# Side-chain replacements in a nanobody against a Roadblock/LAMTOR2 domain protein

The target is a Roadblock/LAMTOR2 domain-containing protein from Methanobacteriaceae.

Target sequence: MDKKEINIYLKQLVEGTQSNINGILIIQKNGQIINSVLPDQIDAQKISLFGTILVGSGERACDELNKGKLKQVMVGGDFGKIIFISNGDDEFLGALVPFETNYDDVLIELEIIAALINTLN

Starting nanobody, numbered sequentially along the chain: QVQLVESGGGSVQAGGSLRLSCVASGDTSSIQTVGWFRQAPGKEREGVAALFVIVGLTYYADSVKGRFTVSLDNAKNTVYLQMNSLKPEDTALYYCAASTYLSLYSFLRQNIDYWGQGTQVTVSA

All structures and outcomes here are computed predictions, untested by experiment.

## CDR3 and CDR2 along the target's acidic helix

Arginine in place of the nanobody's Ser103, in CDR3, is predicted to weaken binding. Serine donates a hydrogen bond to the target's Glu109, whereas arginine, despite its complementary charge, lies against Gln12 instead. Neighboring contacts rearrange, and the nanobody's Arg109 loses its hydrogen bond to the target's Asn20. The site probably suits a short side chain.

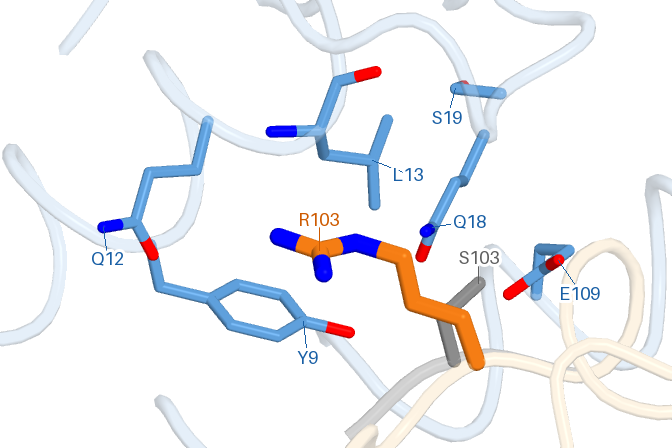
Arginine in place of Ser103 near the target's Gln12 and Glu109, with the old side chain gray, the new one orange and target residues blue. Each close-up shows one of several predicted models, with close polar atoms joined by dashes; the text follows the consensus of the predictions, so the two can differ.

With isoleucine in place of Leu57, in CDR2, predicted binding strengthens. Both isomers rest against the target's Glu111 and Ile112, and the only new contact is a distant hydrogen bond from the nanobody's Arg109 to the backbone of the target's Thr17. The contacts do not clearly explain the gain. This mutant becomes the parent sequence.

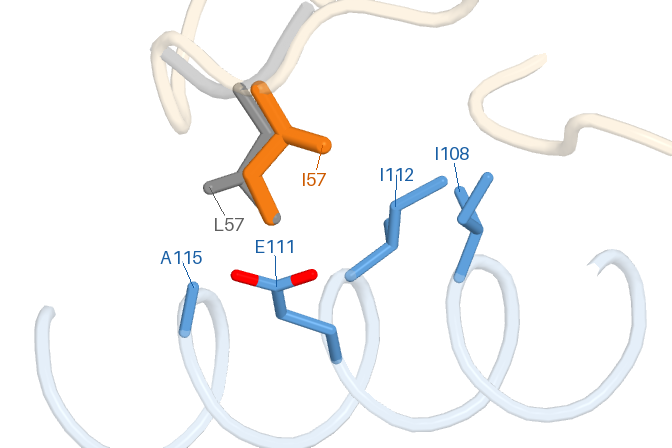
Isoleucine in place of Leu57, beside the target's Glu111 and Ile112.

Arginine in place of Leu104, in CDR3, is expected to weaken binding greatly. It keeps leucine's packing against the target's Asp105 and Ile108 and its backbone hydrogen bond to Glu109, and even adds a salt bridge to Asp105. However, the nanobody's Tyr105 leaves the target's Ile21, and its Ser106 loses hold of Gln18. The salt bridge apparently cannot make up for a disturbed loop and a charge beside nonpolar Ile108. Leucine stays.

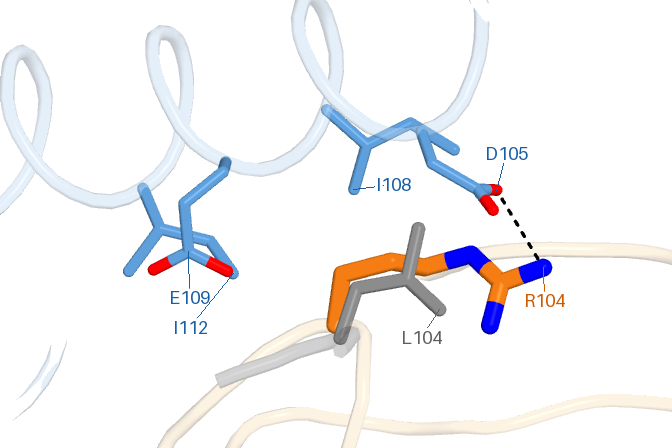
Arginine in place of Leu104, with the target's Asp105, Ile108 and Glu109.

## CDR3 between the target's loops and helices

Phenylalanine in place of the nanobody's Tyr105 is predicted to strengthen binding. The ring still touches the target's Asn20, Ile21, Asp105 and Glu109, but gives up Ser19 and gains Thr101 and Val106. Without its hydroxyl, it may settle more easily among these partly nonpolar residues, outweighing the lost contact between the nanobody's Ser106 and the target's Gln18. The replacement joins Ile57 in the parent sequence.

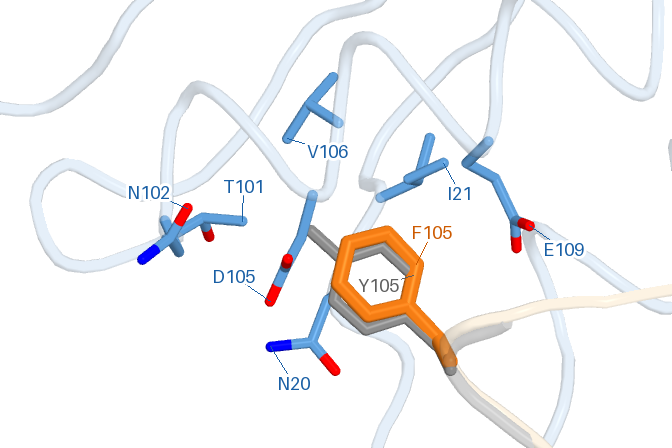
Phenylalanine in place of Tyr105, among the target's Asn20, Ile21, Thr101 and Val106.

Methionine in place of Leu102, also in CDR3, leaves predicted binding essentially unchanged. It retains the backbone hydrogen bond to the target's Tyr9 and the packing against Ile112, but loses leucine's packing against Tyr9 and Leu116. The nanobody's adjacent Tyr101 picks up contacts with Tyr9 and Leu13, which may compensate. The parent sequence keeps leucine.

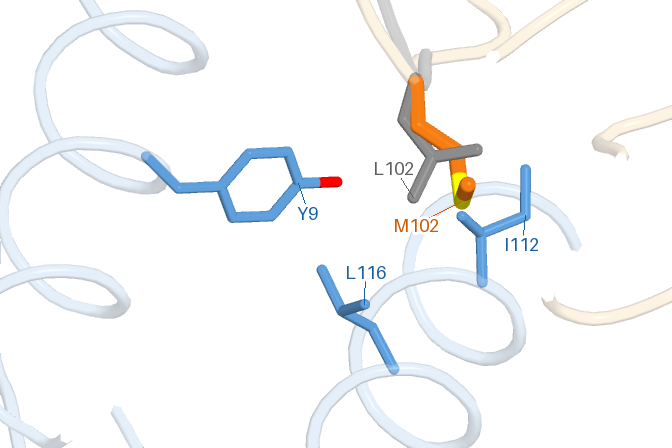
Methionine in place of Leu102, near the target's Tyr9, Ile112 and Leu116.

A large loss of predicted binding follows from valine in place of the nanobody's Phe105. The ring's broad contact with the target, including Ile21, Thr101 and Val106, shrinks to packing against Ser19 and a backbone hydrogen bond to Glu109. Valine is hydrophobic but seems too short to span the site.

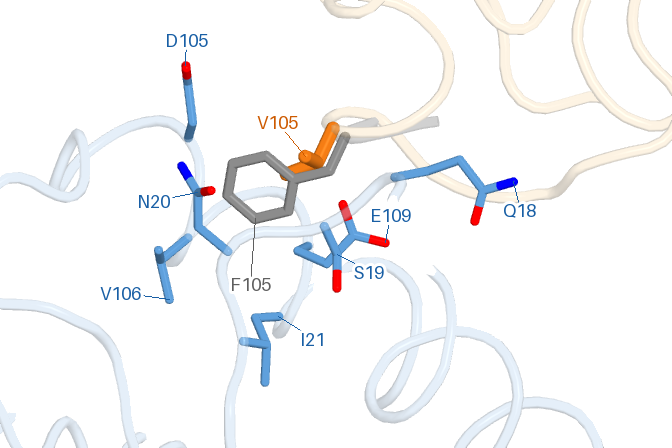
Valine in place of Phe105, with the target's Ser19, Ile21, Val106 and Glu109.

Histidine in place of Phe105 is predicted to weaken binding. Its smaller, polar ring lies along the target's Gln18, Ser19 and Asn20, away from Ile21 and Val106, although its backbone bonds to Glu109. The nanobody's Arg109 also loses its hydrogen bonds to Gln18 and Asn20. A ring alone appears insufficient without a nonpolar character, and phenylalanine is retained.

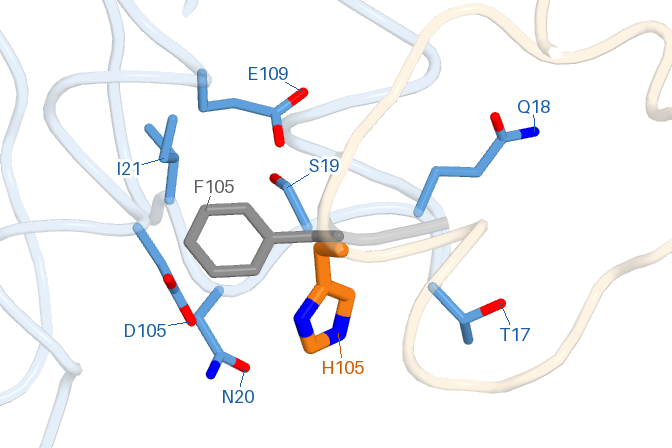
Histidine in place of Phe105, beside the target's Gln18, Ser19 and Asn20.

## The helical face around the target's Tyr9 and neighboring sites

A mutant with leucine in place of Ile54, in CDR2, and phenylalanine in place of Tyr101, in CDR3, is predicted to strengthen binding. Isoleucine only grazes the target's Leu116, whereas leucine packs against Thr119. Tyrosine has no consistent partner in the parent sequence, whereas phenylalanine covers the target's Tyr9, Gln12 and Leu13. The nanobody's Phe105 also gains contact with the target's Thr17 and a backbone hydrogen bond to Glu109. Wider nonpolar coverage plausibly explains the gain, but neither replacement can be credited alone. Both enter the parent sequence.

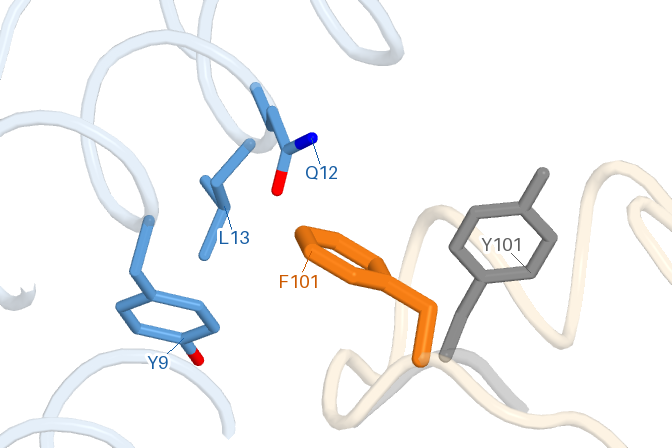
Phenylalanine in place of Tyr101, with the target's Tyr9, Gln12 and Leu13.

Combining tyrosine in place of Leu102 with leucine in place of Phe105 sharply weakens predicted binding. The tyrosine preserves the old contacts and adds packing against the target's Tyr9. The leucine still reaches the target's Ile21, Asp105 and Glu109, but trades Thr17, Asn20, Thr101 and Val106 for Ser19. This resembles the retreat of valine and histidine from the same site, although the tyrosine may share responsibility. Neither is kept.

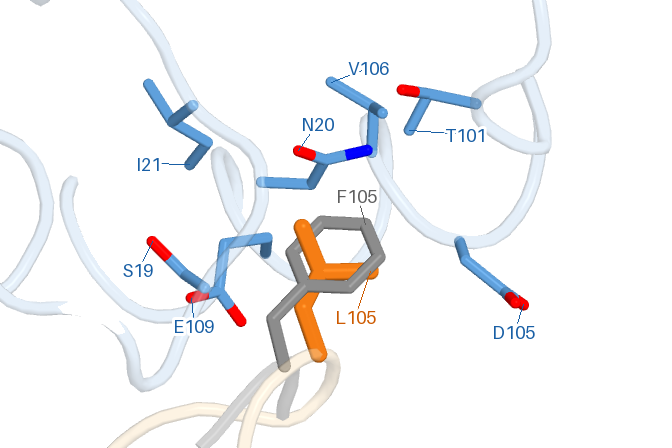
Leucine in place of Phe105, near the target's Ser19, Ile21, Asp105 and Glu109.

Leucine in place of the nanobody's Ser103 is predicted to weaken binding severely. In the parent sequence, serine touches the target's Leu13 and hydrogen-bonds to Glu109. The mutant has no reliably placed complex, so its contacts cannot be read. Like arginine, leucine is much larger than serine and may crowd the site, and its side chain cannot donate a hydrogen bond.

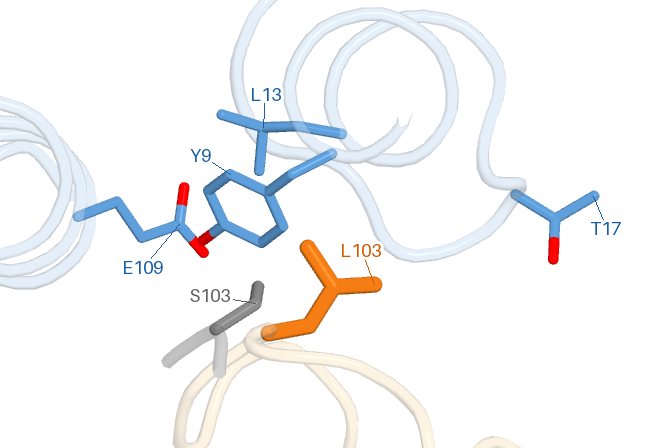
Leucine in place of Ser103, with the target's Leu13 and Glu109.

Predicted binding also weakens greatly with leucine in place of Phe101 and proline in place of Ser103, and again the nanobody's position is uncertain. The pair removes both the ring that covers the target's Tyr9, Gln12 and Leu13 and the hydroxyl that bonds to Glu109. Proline also restricts the loop's backbone. Any of these could contribute, and the parent sequence stands.

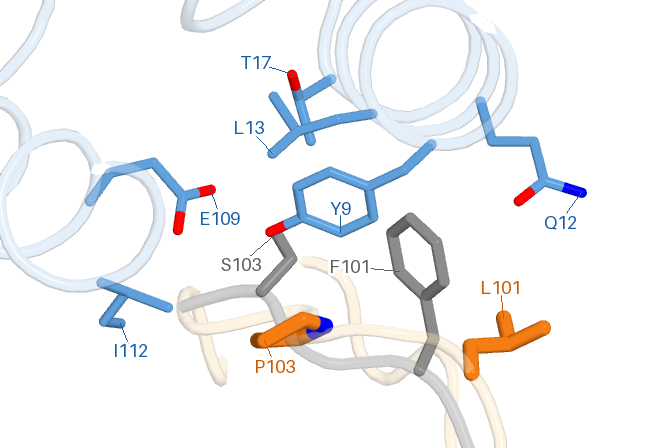
Leucine in place of Phe101 and proline in place of Ser103, laid onto the parent sequence's pose near the target's Tyr9, Leu13 and Glu109.

## Contacts across the interface, from the target's Ser19 loop to Thr119

Lysine in place of the nanobody's Arg109, in CDR3, makes little difference to predicted binding. Arginine donates hydrogen bonds to the target's Ser19 and the backbone of Gly16, and lysine keeps only the first. Either long, positive side chain seems adequate, which suggests that the Gly16 bond adds little. Arginine remains.

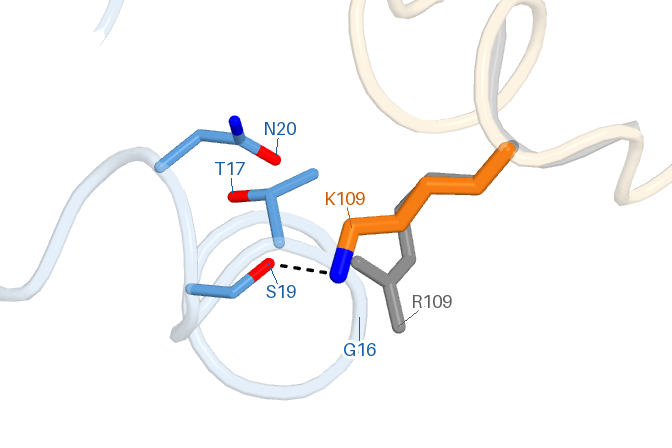
Lysine in place of Arg109, near the target's Gly16 and Ser19.

Isoleucine in place of Phe52, in CDR2, together with asparagine in place of Phe101, is expected to weaken binding substantially. The nanobody adopts a different pose: its residue 52 moves from the target's Ile112 to Tyr9, and its residue 101 leaves Tyr9, Gln12 and Leu13 for Gln18. The two rings may help hold the original orientation, but their separate contributions are unresolved. Both phenylalanines stay.

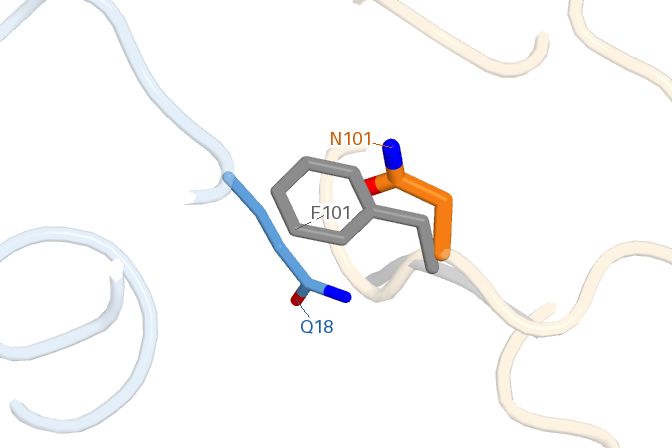
Asparagine in place of Phe101 beside the target's Gln18, with the parent nanobody laid onto the new pose.

The mutant with valine in place of both Leu54 and Phe105 shows much weaker predicted binding. The nanobody's Val54 loses the target's Thr119 and only brushes Leu116. Its Val105 again keeps just the backbone hydrogen bond to Glu109 and rests against Ser19. Valine at 105 causes a large loss by itself in an earlier mutant, so little can be concluded about position 54. Neither replacement is carried forward.

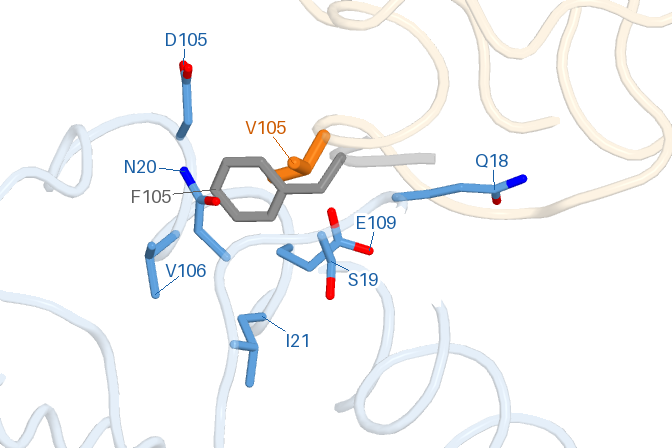
Valine in place of Phe105 in the double mutant, with the target's Ser19, Ile21 and Glu109.

Phenylalanine in place of the nanobody's Leu102 is predicted to weaken binding. Both residues make a backbone hydrogen bond to the target's Tyr9 and pack against Ile112 and Leu116, so the contacts do not account for the loss. Given that methionine is tolerated, a rigid ring may simply fit less well than an aliphatic chain. Leucine is retained.

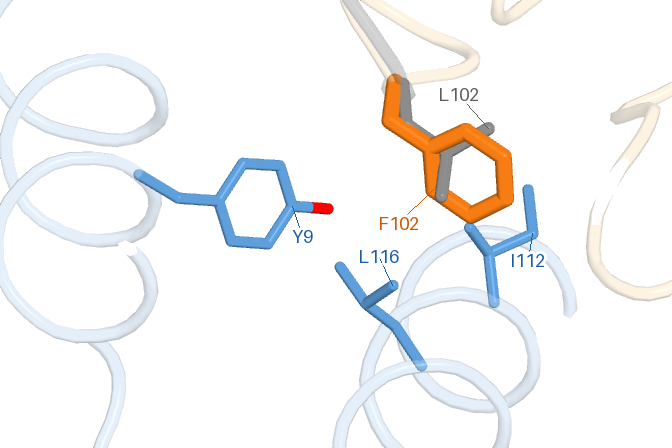
Phenylalanine in place of Leu102, among the target's Tyr9, Ile112 and Leu116.

## What the predictions favor at this interface

The best design has leucine in place of Ile54, isoleucine in place of Leu57, and phenylalanine in place of both Tyr101 and Tyr105. Its interface is modelled with confidence, and it is predicted to bind far more strongly than the starting nanobody.

Final sequence: QVQLVESGGGSVQAGGSLRLSCVASGDTSSIQTVGWFRQAPGKEREGVAALFVLVGITYYADSVKGRFTVSLDNAKNTVYLQMNSLKPEDTALYYCAASTFLSLFSFLRQNIDYWGQGTQVTVSA

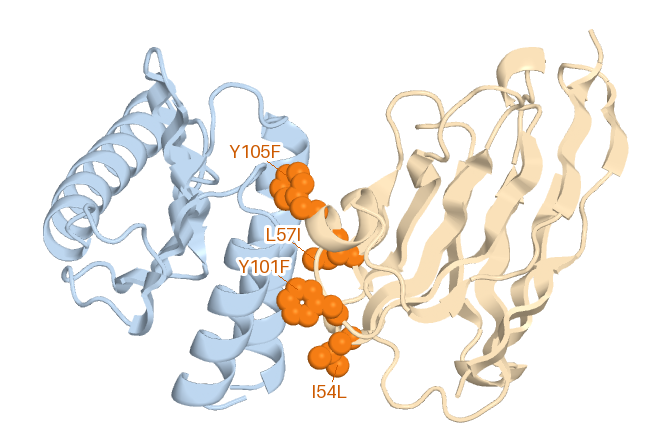
The whole final complex, with the target pale blue, the nanobody pale orange and the side chains that differ from the start as orange spheres.

The predictions favor a largely nonpolar CDR3 surface across nanobody positions 101 to 105. Position 105 does best with phenylalanine, which reaches the target's Ile21, Thr101 and Val106, and less well with smaller or more polar residues. Position 103 favors a small hydrogen-bond donor, serine, facing the target's Glu109. Leucine suits position 104 beside the target's Ile108, leucine or methionine suits position 102 over Ile112, and either arginine or lysine serves at position 109 near Ser19.

In CDR2, Phe52, Leu54, Val55 and Ile57 cover the target helix from Glu111 to Thr119, with isoleucine preferred to leucine at 57. Support for the nanobody's Phe52, Leu54 and Phe101 comes only from paired replacements, and Val55 is untested.

The predictions argue against bulk at nanobody position 103, a phenyl ring at 102, and arginine at 103 or 104, despite the acidic target residues nearby. On this surface, close nonpolar fit appears to matter more than added charge pairing.